Target, a Uma2 family endonuclease from an Armatimonadota bacterium: MQTTLSTVFRKHFTRSEYHFLADSGLLRDAHYELLDGDILEKMPQKEPHGSLVMAIVFLMARLFGDEFVRCQMPVVLSNDGEPEPDVMVTNQPRTVYQNGSTPTSADARLVVVVAVSTFDYDTGDKATKYAQSGIADYWVVDVENRQLLVFRQASPSGYSMPIVLNDTDTVSPLANPNAVIPVKELLP

Starting minibinder: MARSIEMALRGPDGTVTARVRLTVDDPDDRVFTARSVDGDEPFALRLRIVPSDDDDPRRLVADFELL

Predicted starting complex, target first:
């Protein structure tokens, strides 16, 4: 950290400003996302996070079709929010986006995040932003405690209290209620 | 170096202190030349990735440092 007496300008970034920085080569040193006007650095992936993300991708591909599953790619929540959830099931096939467009929250049927070190953020500020954008079904895998938090009933103030499930429970996506998933398949 | 963008800058208290046009000078060091819409004299800024003001030490955010 620099200890000079420099003046610091706090910046709330729009999506266009964020993309300008990225396109100009300023964000090549790490993986970032934009949330609530903040450019946030994402930590490098470690196990068991990465293998669990892949397992969930394949599960969702079986349940929804592989054309509708995205992994660690952006979703537009607002003019100043464009996070990159670990897994997202969309209502449009990937070919819709291949011209360079990005799914919006209206395209999202399910968002799943595998939380290790970022659990408080994923269940706090990030969950609130997903709710405010209208994403109806948001799951956080709590790796440390081996449980699943299911956030539903989105409102401008956030989601309702999450449903907490363990490895003996089942869950069904709102977008595929006939799919009964043993929660243990989502846990390390 | 034709890339530029207009942004609003905020001081430490959150108030908008200037609207500027930023031109990228050095993408590797994240340095820009800033020119205020209201003023003539340019100044230099560095984009920094720093810990958030929140008590979450793993959350890093970006801001601008005056050079």
């Amino acid at each position: 950290m620099q200890t000079t007496l420099s003046t610091v300008f706090r910046k709330h970034f729009t999506r266009s400003e964020y993309h300008f920085l990225a396109d100009s080569g300023l964000l090549r040193d790490a993986h970032y996302e934009l949330l609530d006007g903040d450019i946030l650095e994402k930590m490098p992936q470690k196990e068991p996070h990465g293998s669990l993300v892949m397992a969930i991708v394949f599960l969702m591909a079986r349940l929804f079709g592989d054309e509708f599953v995205r992994c660690q790619m952006p979703v537009v929540l607002s003019n100043d929010g464009e996070p990159e959830p670990d897994v997202m099931v969309t209502n449009q096939p990937r070919t819709v986006y291949q011209n360079g467009s990005t799914p919006t929250s209206a395209d999202a049927r399910l968002v799943v995040v595998v939380a290790v070190s970022t659990f408080d953020y994923d269940t706090g500020d990030k969950a609130t932003k997903y709710a405010q954008s209208g994403i109806a079904d948001y799951w956080v895998v709590d790796v440390e405690n081996r449980q699943l938090l299911v956030f539903r009933q989105a409102s401008p103030s956030g989601y309702s209290m999450p449903i907490v499930l363990n490895d003996t429970d089942t869950v069904s996506p709102l977008a595929n209620p006939n799919a009964v998933i043993p929660v243990k398949e989502l846990l390390p | 170096m034709a890339r530029s963008i207009e942004m609003a800058l905020r001081g430490p208290d959150g108030t908008v202190t200037a609207r500027v046009r930023l031109t990228v000078d050095d993408p590797d060091d994240r340095v820009f030349t800033a020119r205020s819409v209201d003023g003539d004299e340019p100044f230099a800024l560095r984009l920094r990735i720093v810990p958030s003001d929140d008590d979450d030490p793993r959350r890093l955010v970006a801001d601008f440092e005056l050079l």

All structures and binding outcomes here are computed predictions, not measurements.

Say we engineer I5T/F64S into the binder's strands, where I5 touches target E17 and F20, and F64 meets target K11, F13 and the F9 backbone. Gain, loss, or no real change in binding?

Prediction: Loss. The binder shifts, T5 keeps only target F20, and S64 moves to target T7 and F9. Lost hydrophobic bulk at either position may be responsible.

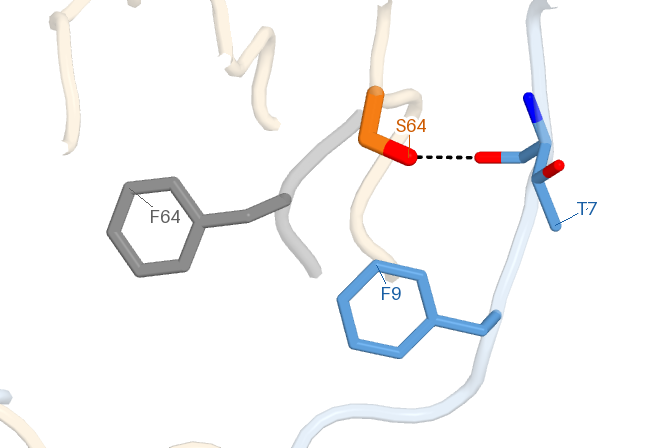
F64S near target T7 and F9, with the old side chain gray, the new orange and target residues blue. The close-ups each come from a single predicted structure, whose polar contacts are dashed; the text follows the consensus of the predictions, so the two can differ.

Binder loop residue R58 rests against target S117. Is binding worse after R58L than in the incumbent, still the starting design?

Prediction: Yes, it binds worse. In a shifted pose, L58 touches target M43 and takes over binder L60's backbone hydrogen bond to target E41, suggesting an unfavorable slip of the loop.

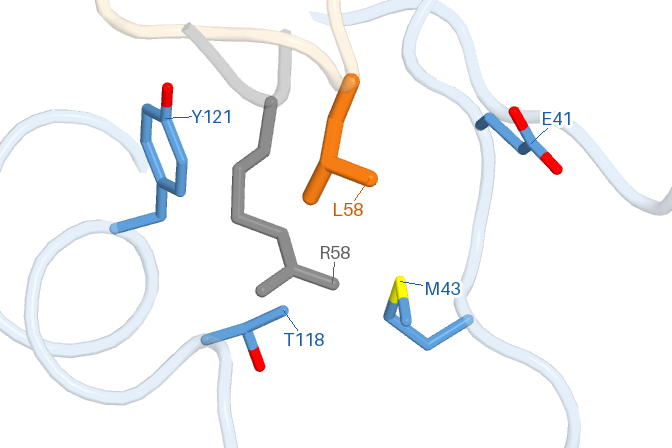
R58L with target E41, M43, T118 and Y121.

In that loop, R59 forms a salt bridge with target D38 and touches Y121, while binder L60 contacts target E41. Is R59F/L60F going to bind worse?

Prediction: No, about equally. The phenylalanines keep contact with target Y121 and E41, and their packing may offset the lost salt bridge and backbone bond.

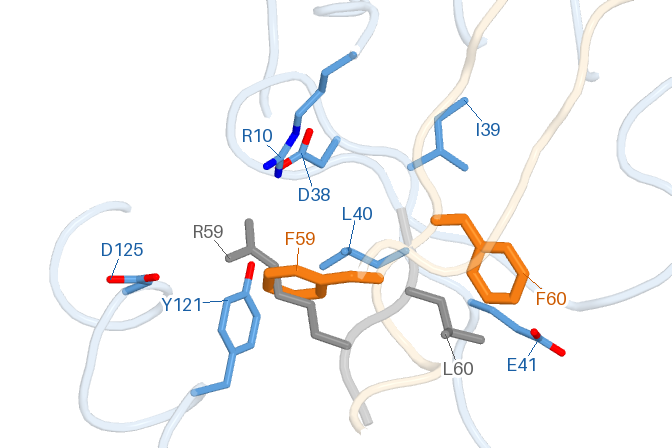
R59F/L60F with target D38, E41 and Y121.

Say we introduce R10Y/T17V into the binder's strands, where R10 pairs backbones with target R10 and binder T17 grazes target F9. Gain, loss, or no real change?

Prediction: No real change. Y10 keeps the pairing and lies against target R10 and K11, while V17 meets target F9. The backbone bond may matter more than the added packing.

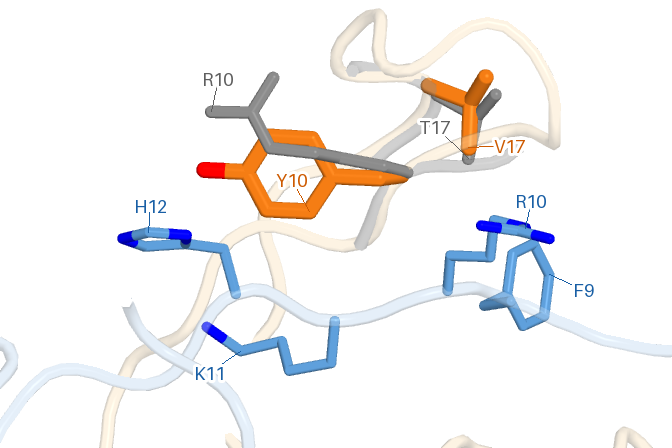
R10Y/T17V with target F9, R10 and K11.

Binder L60 and F64 pair backbones with target E41 and F9, respectively. Does the L60F/F64H candidate bind worse than the incumbent?

Prediction: Yes, it binds worse. Both pairings vanish as the binder shifts, with F60 meeting target Y32 and E41, and H64 target T7 and F9. Since L60F was tolerated alongside R59F, suspicion falls on losing F64's fit against target K11 and F13.

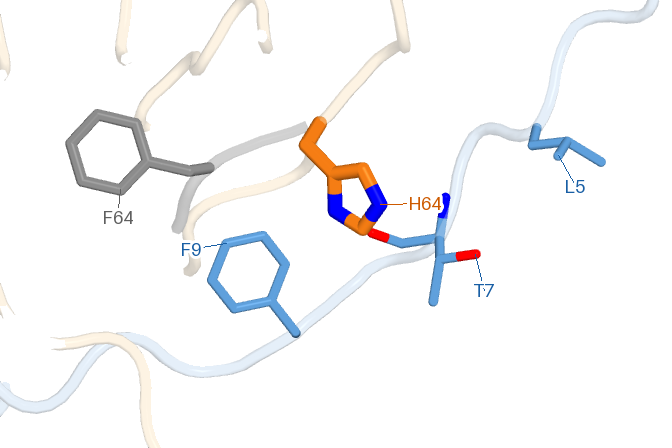
F64H with target L5, T7 and F9.

Binder loop residue R3 touches target F20, and strand residue I49 touches target Y32. Is R3Y/I49V going to bind worse?

Prediction: Yes, far worse. The candidate cannot be placed reliably on the target, so contacts cannot explain the loss or single out either substitution.

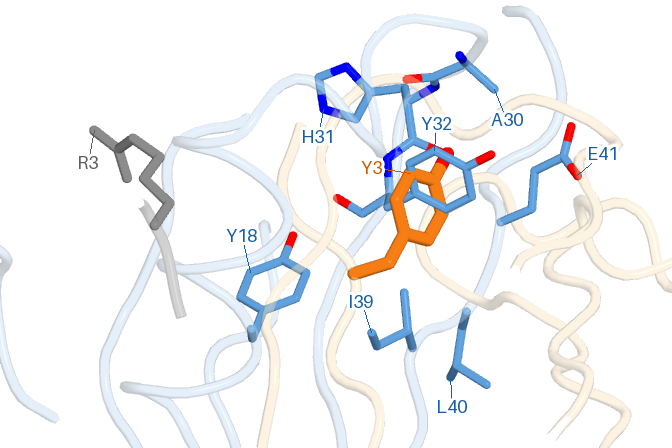
R3Y overlaid on the earlier pose, with target Y18, Y32 and I39.

Say we put A8E into the binder's first strand, where A8 only brushes target K11. Gain, loss, or no real change?

Prediction: Gain, and this candidate becomes the incumbent. E8 merely skirts target K11 and E17. Attraction to the lysine is plausible, but no firm contact explains the improvement.

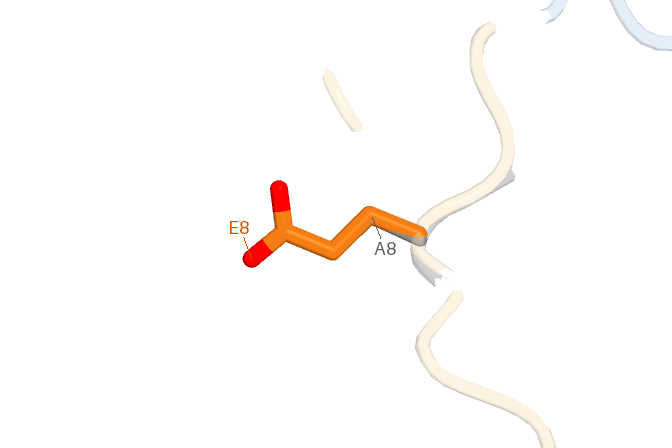
A8E, with no target residue close enough to draw.

Binder strand residue R48 lies against target V8, and loop residue V61 against target L40. Is binding worse after R48W/V61R than in the incumbent?

Prediction: Yes, it binds far worse. No dependable bound arrangement emerges. Tryptophan's bulk or a charge at a hydrophobic contact could interfere, but both are conjecture.

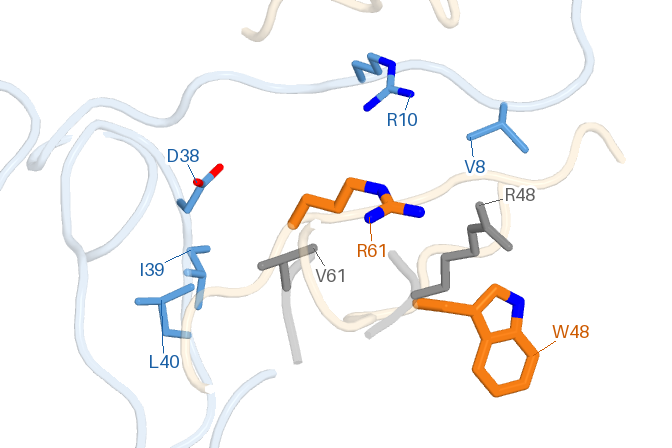
R48W/V61R overlaid on the earlier pose, with target V8, I39 and L40.

Binder I49 sits against target Y32, and L60 bonds to the backbone of target E41. Is I49L/L60P going to bind worse?

Prediction: No, better, and both substitutions join A8E. L49 reaches target L27 and P60 rests on target L40, although backbone bonds from binder positions 60 and 62 disappear. Leucine may fit the hydrophobic patch better, or proline may stiffen the loop usefully.

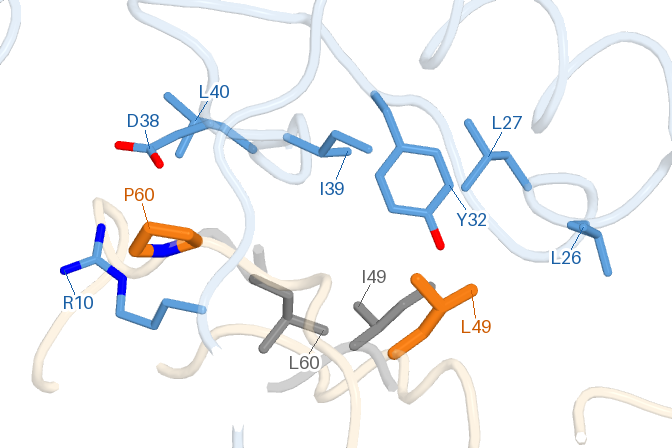
I49L/L60P with target L27, Y32 and L40.

Say we make E6P/D29P, where binder strand residue E6 grazes target E17 and binder loop residue D29 has no lasting partner. Gain, loss, or no real change?

Prediction: A large loss. P6 stays near target E17 and P29 meets target L26, but binder D28 loses its salt bridge to target R28, and binder M7 leaves target F13. Proline may distort the local backbone.

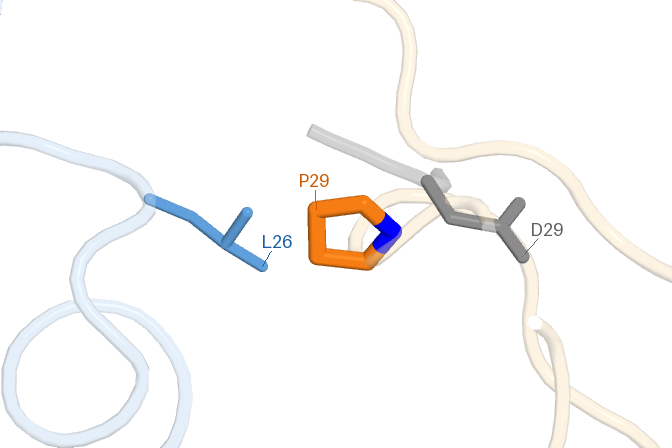
D29P with target L26.

Binder strand residue F32 initially touched target L21 and L26 but has no persistent contact in the incumbent. Is binding worse after F32W?

Prediction: Yes, it binds far worse. W32 touches target L26, while binder M7 and D63 lose target F13 and V8, respectively. The larger ring may disturb how the sheet sits.

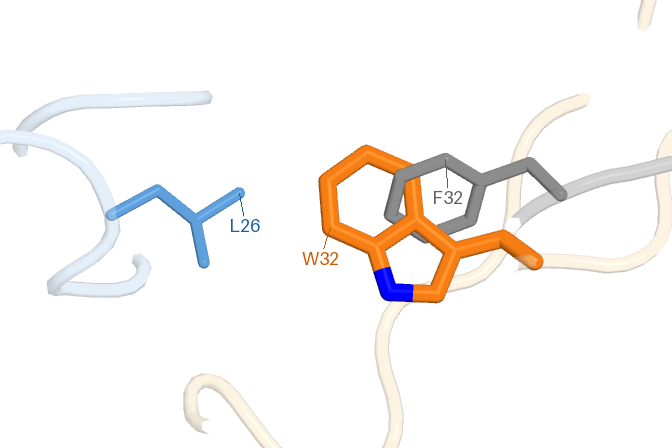
F32W with target L26.

On the binder's first strand, E6 brushes target E17, and M7 contacts target K11, F13, E17 and L21. Is E6P/M7A going to bind worse?

Prediction: No, better, and both substitutions are kept. P6 makes a backbone hydrogen bond to target K11, which A7 also touches. The backbones of binder P27 and D28 now bond to target R28, replacing the salt bridge. A smaller side chain may let the strand settle, though neither substitution is tested alone. The earlier E6P/D29P loss now seems more attributable to D29P, or to proline beside methionine.

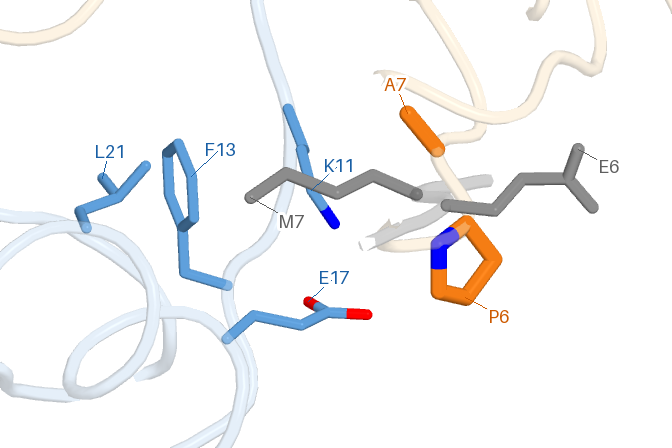
E6P/M7A with target K11, F13, E17 and L21.

Say we engineer P51D/V61H into a binder loop, where P51 grazes target E41 and V61 contacts target Y32, I39 and E41, pairing backbones with I39. Gain, loss, or no real change?

Prediction: A large loss, with no trustworthy placement of the binder. Aspartate might repel target E41, or histidine might fit valine's site poorly.

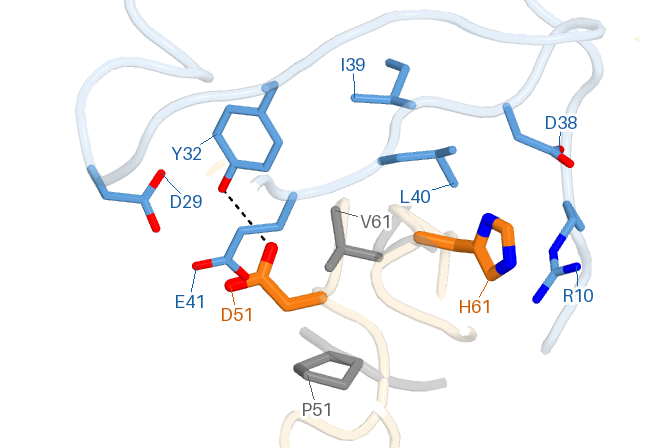
P51D/V61H with target Y32, I39 and E41.

Binder P51 has only that glancing contact with target E41. Is binding worse after P51S alone than in the incumbent?

Prediction: Yes, it binds far worse. S51 finds no stable partner, and binder P27 and D28 lose their bonds to target R28. Proline's rigidity may organize the interface, which would also fit the P51D/V61H result.

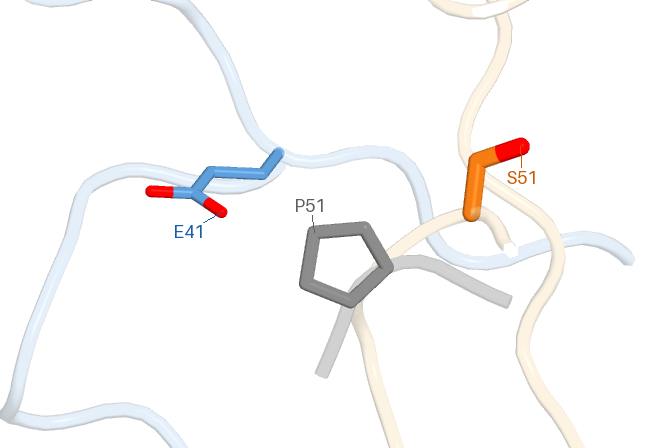
P51S with target E41.

In the binder's loops, S4 has no regular target contact, while P27's backbone bonds to target R28. Is S4L/P27A going to bind worse?

Prediction: Yes, far worse. Neither new residue holds a target contact, and hydrogen bonds to target K11, L26 and R28 disappear. Removing proline may loosen its loop, though S4L could contribute.

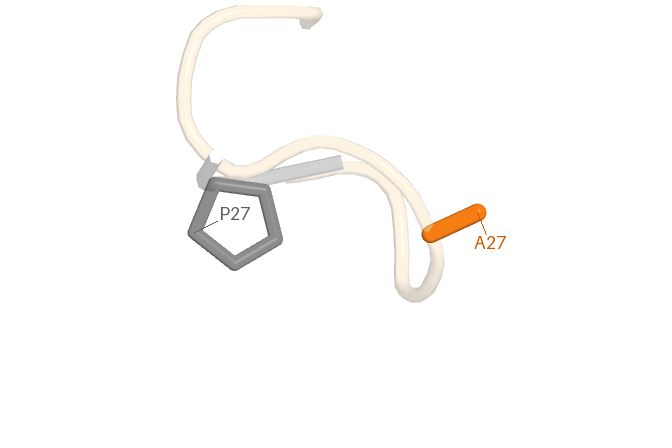
P27A, with no target residue close enough to draw.

The best design carries E6P/M7A/A8E/I49L/L60P and is predicted to bind far better than the start, with a confidently modelled interface: MARSIPAELRGPDGTVTARVRLTVDDPDDRVFTARSVDGDEPFALRLRLVPSDDDDPRRPVADFELL

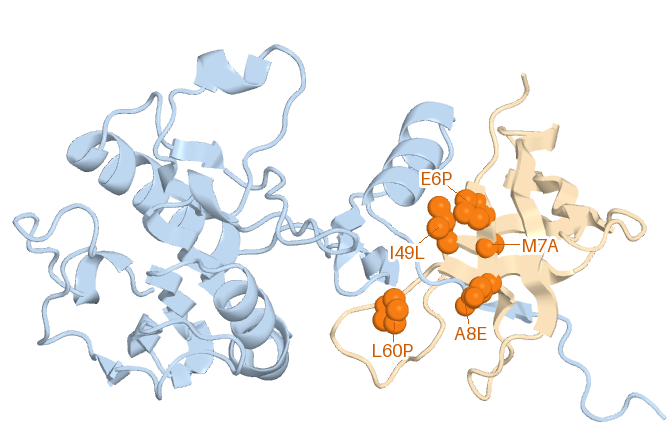
The final complex, with the target pale blue, the binder pale orange and substituted side chains as orange spheres.

What does this target want from a binder?

The predictions favor backbone pairing supported by hydrophobic packing. Binder R10, F64 and L66 pair with target R10, F9 and T7, while binder R59 and V61 pair with target E41 and I39. Phenylalanine suits binder position 64, against target K11 and F13, and position 32, against target L21 and L26. Aliphatic residues suit positions 49 and 61 around target Y32, and arginine at 58 ends up in a salt bridge with target D38.

They also favor glutamate at binder position 8, P6 together with A7, and L49 together with P60. They argue for keeping P51 and probably P27, and against tryptophan at 32, leucine at 58 and, less certainly, polar residues at 61 or 64 and proline at 29. Extra contacts alone do not ensure better predicted binding, and a proline that scarcely reaches the target can still be costly to replace.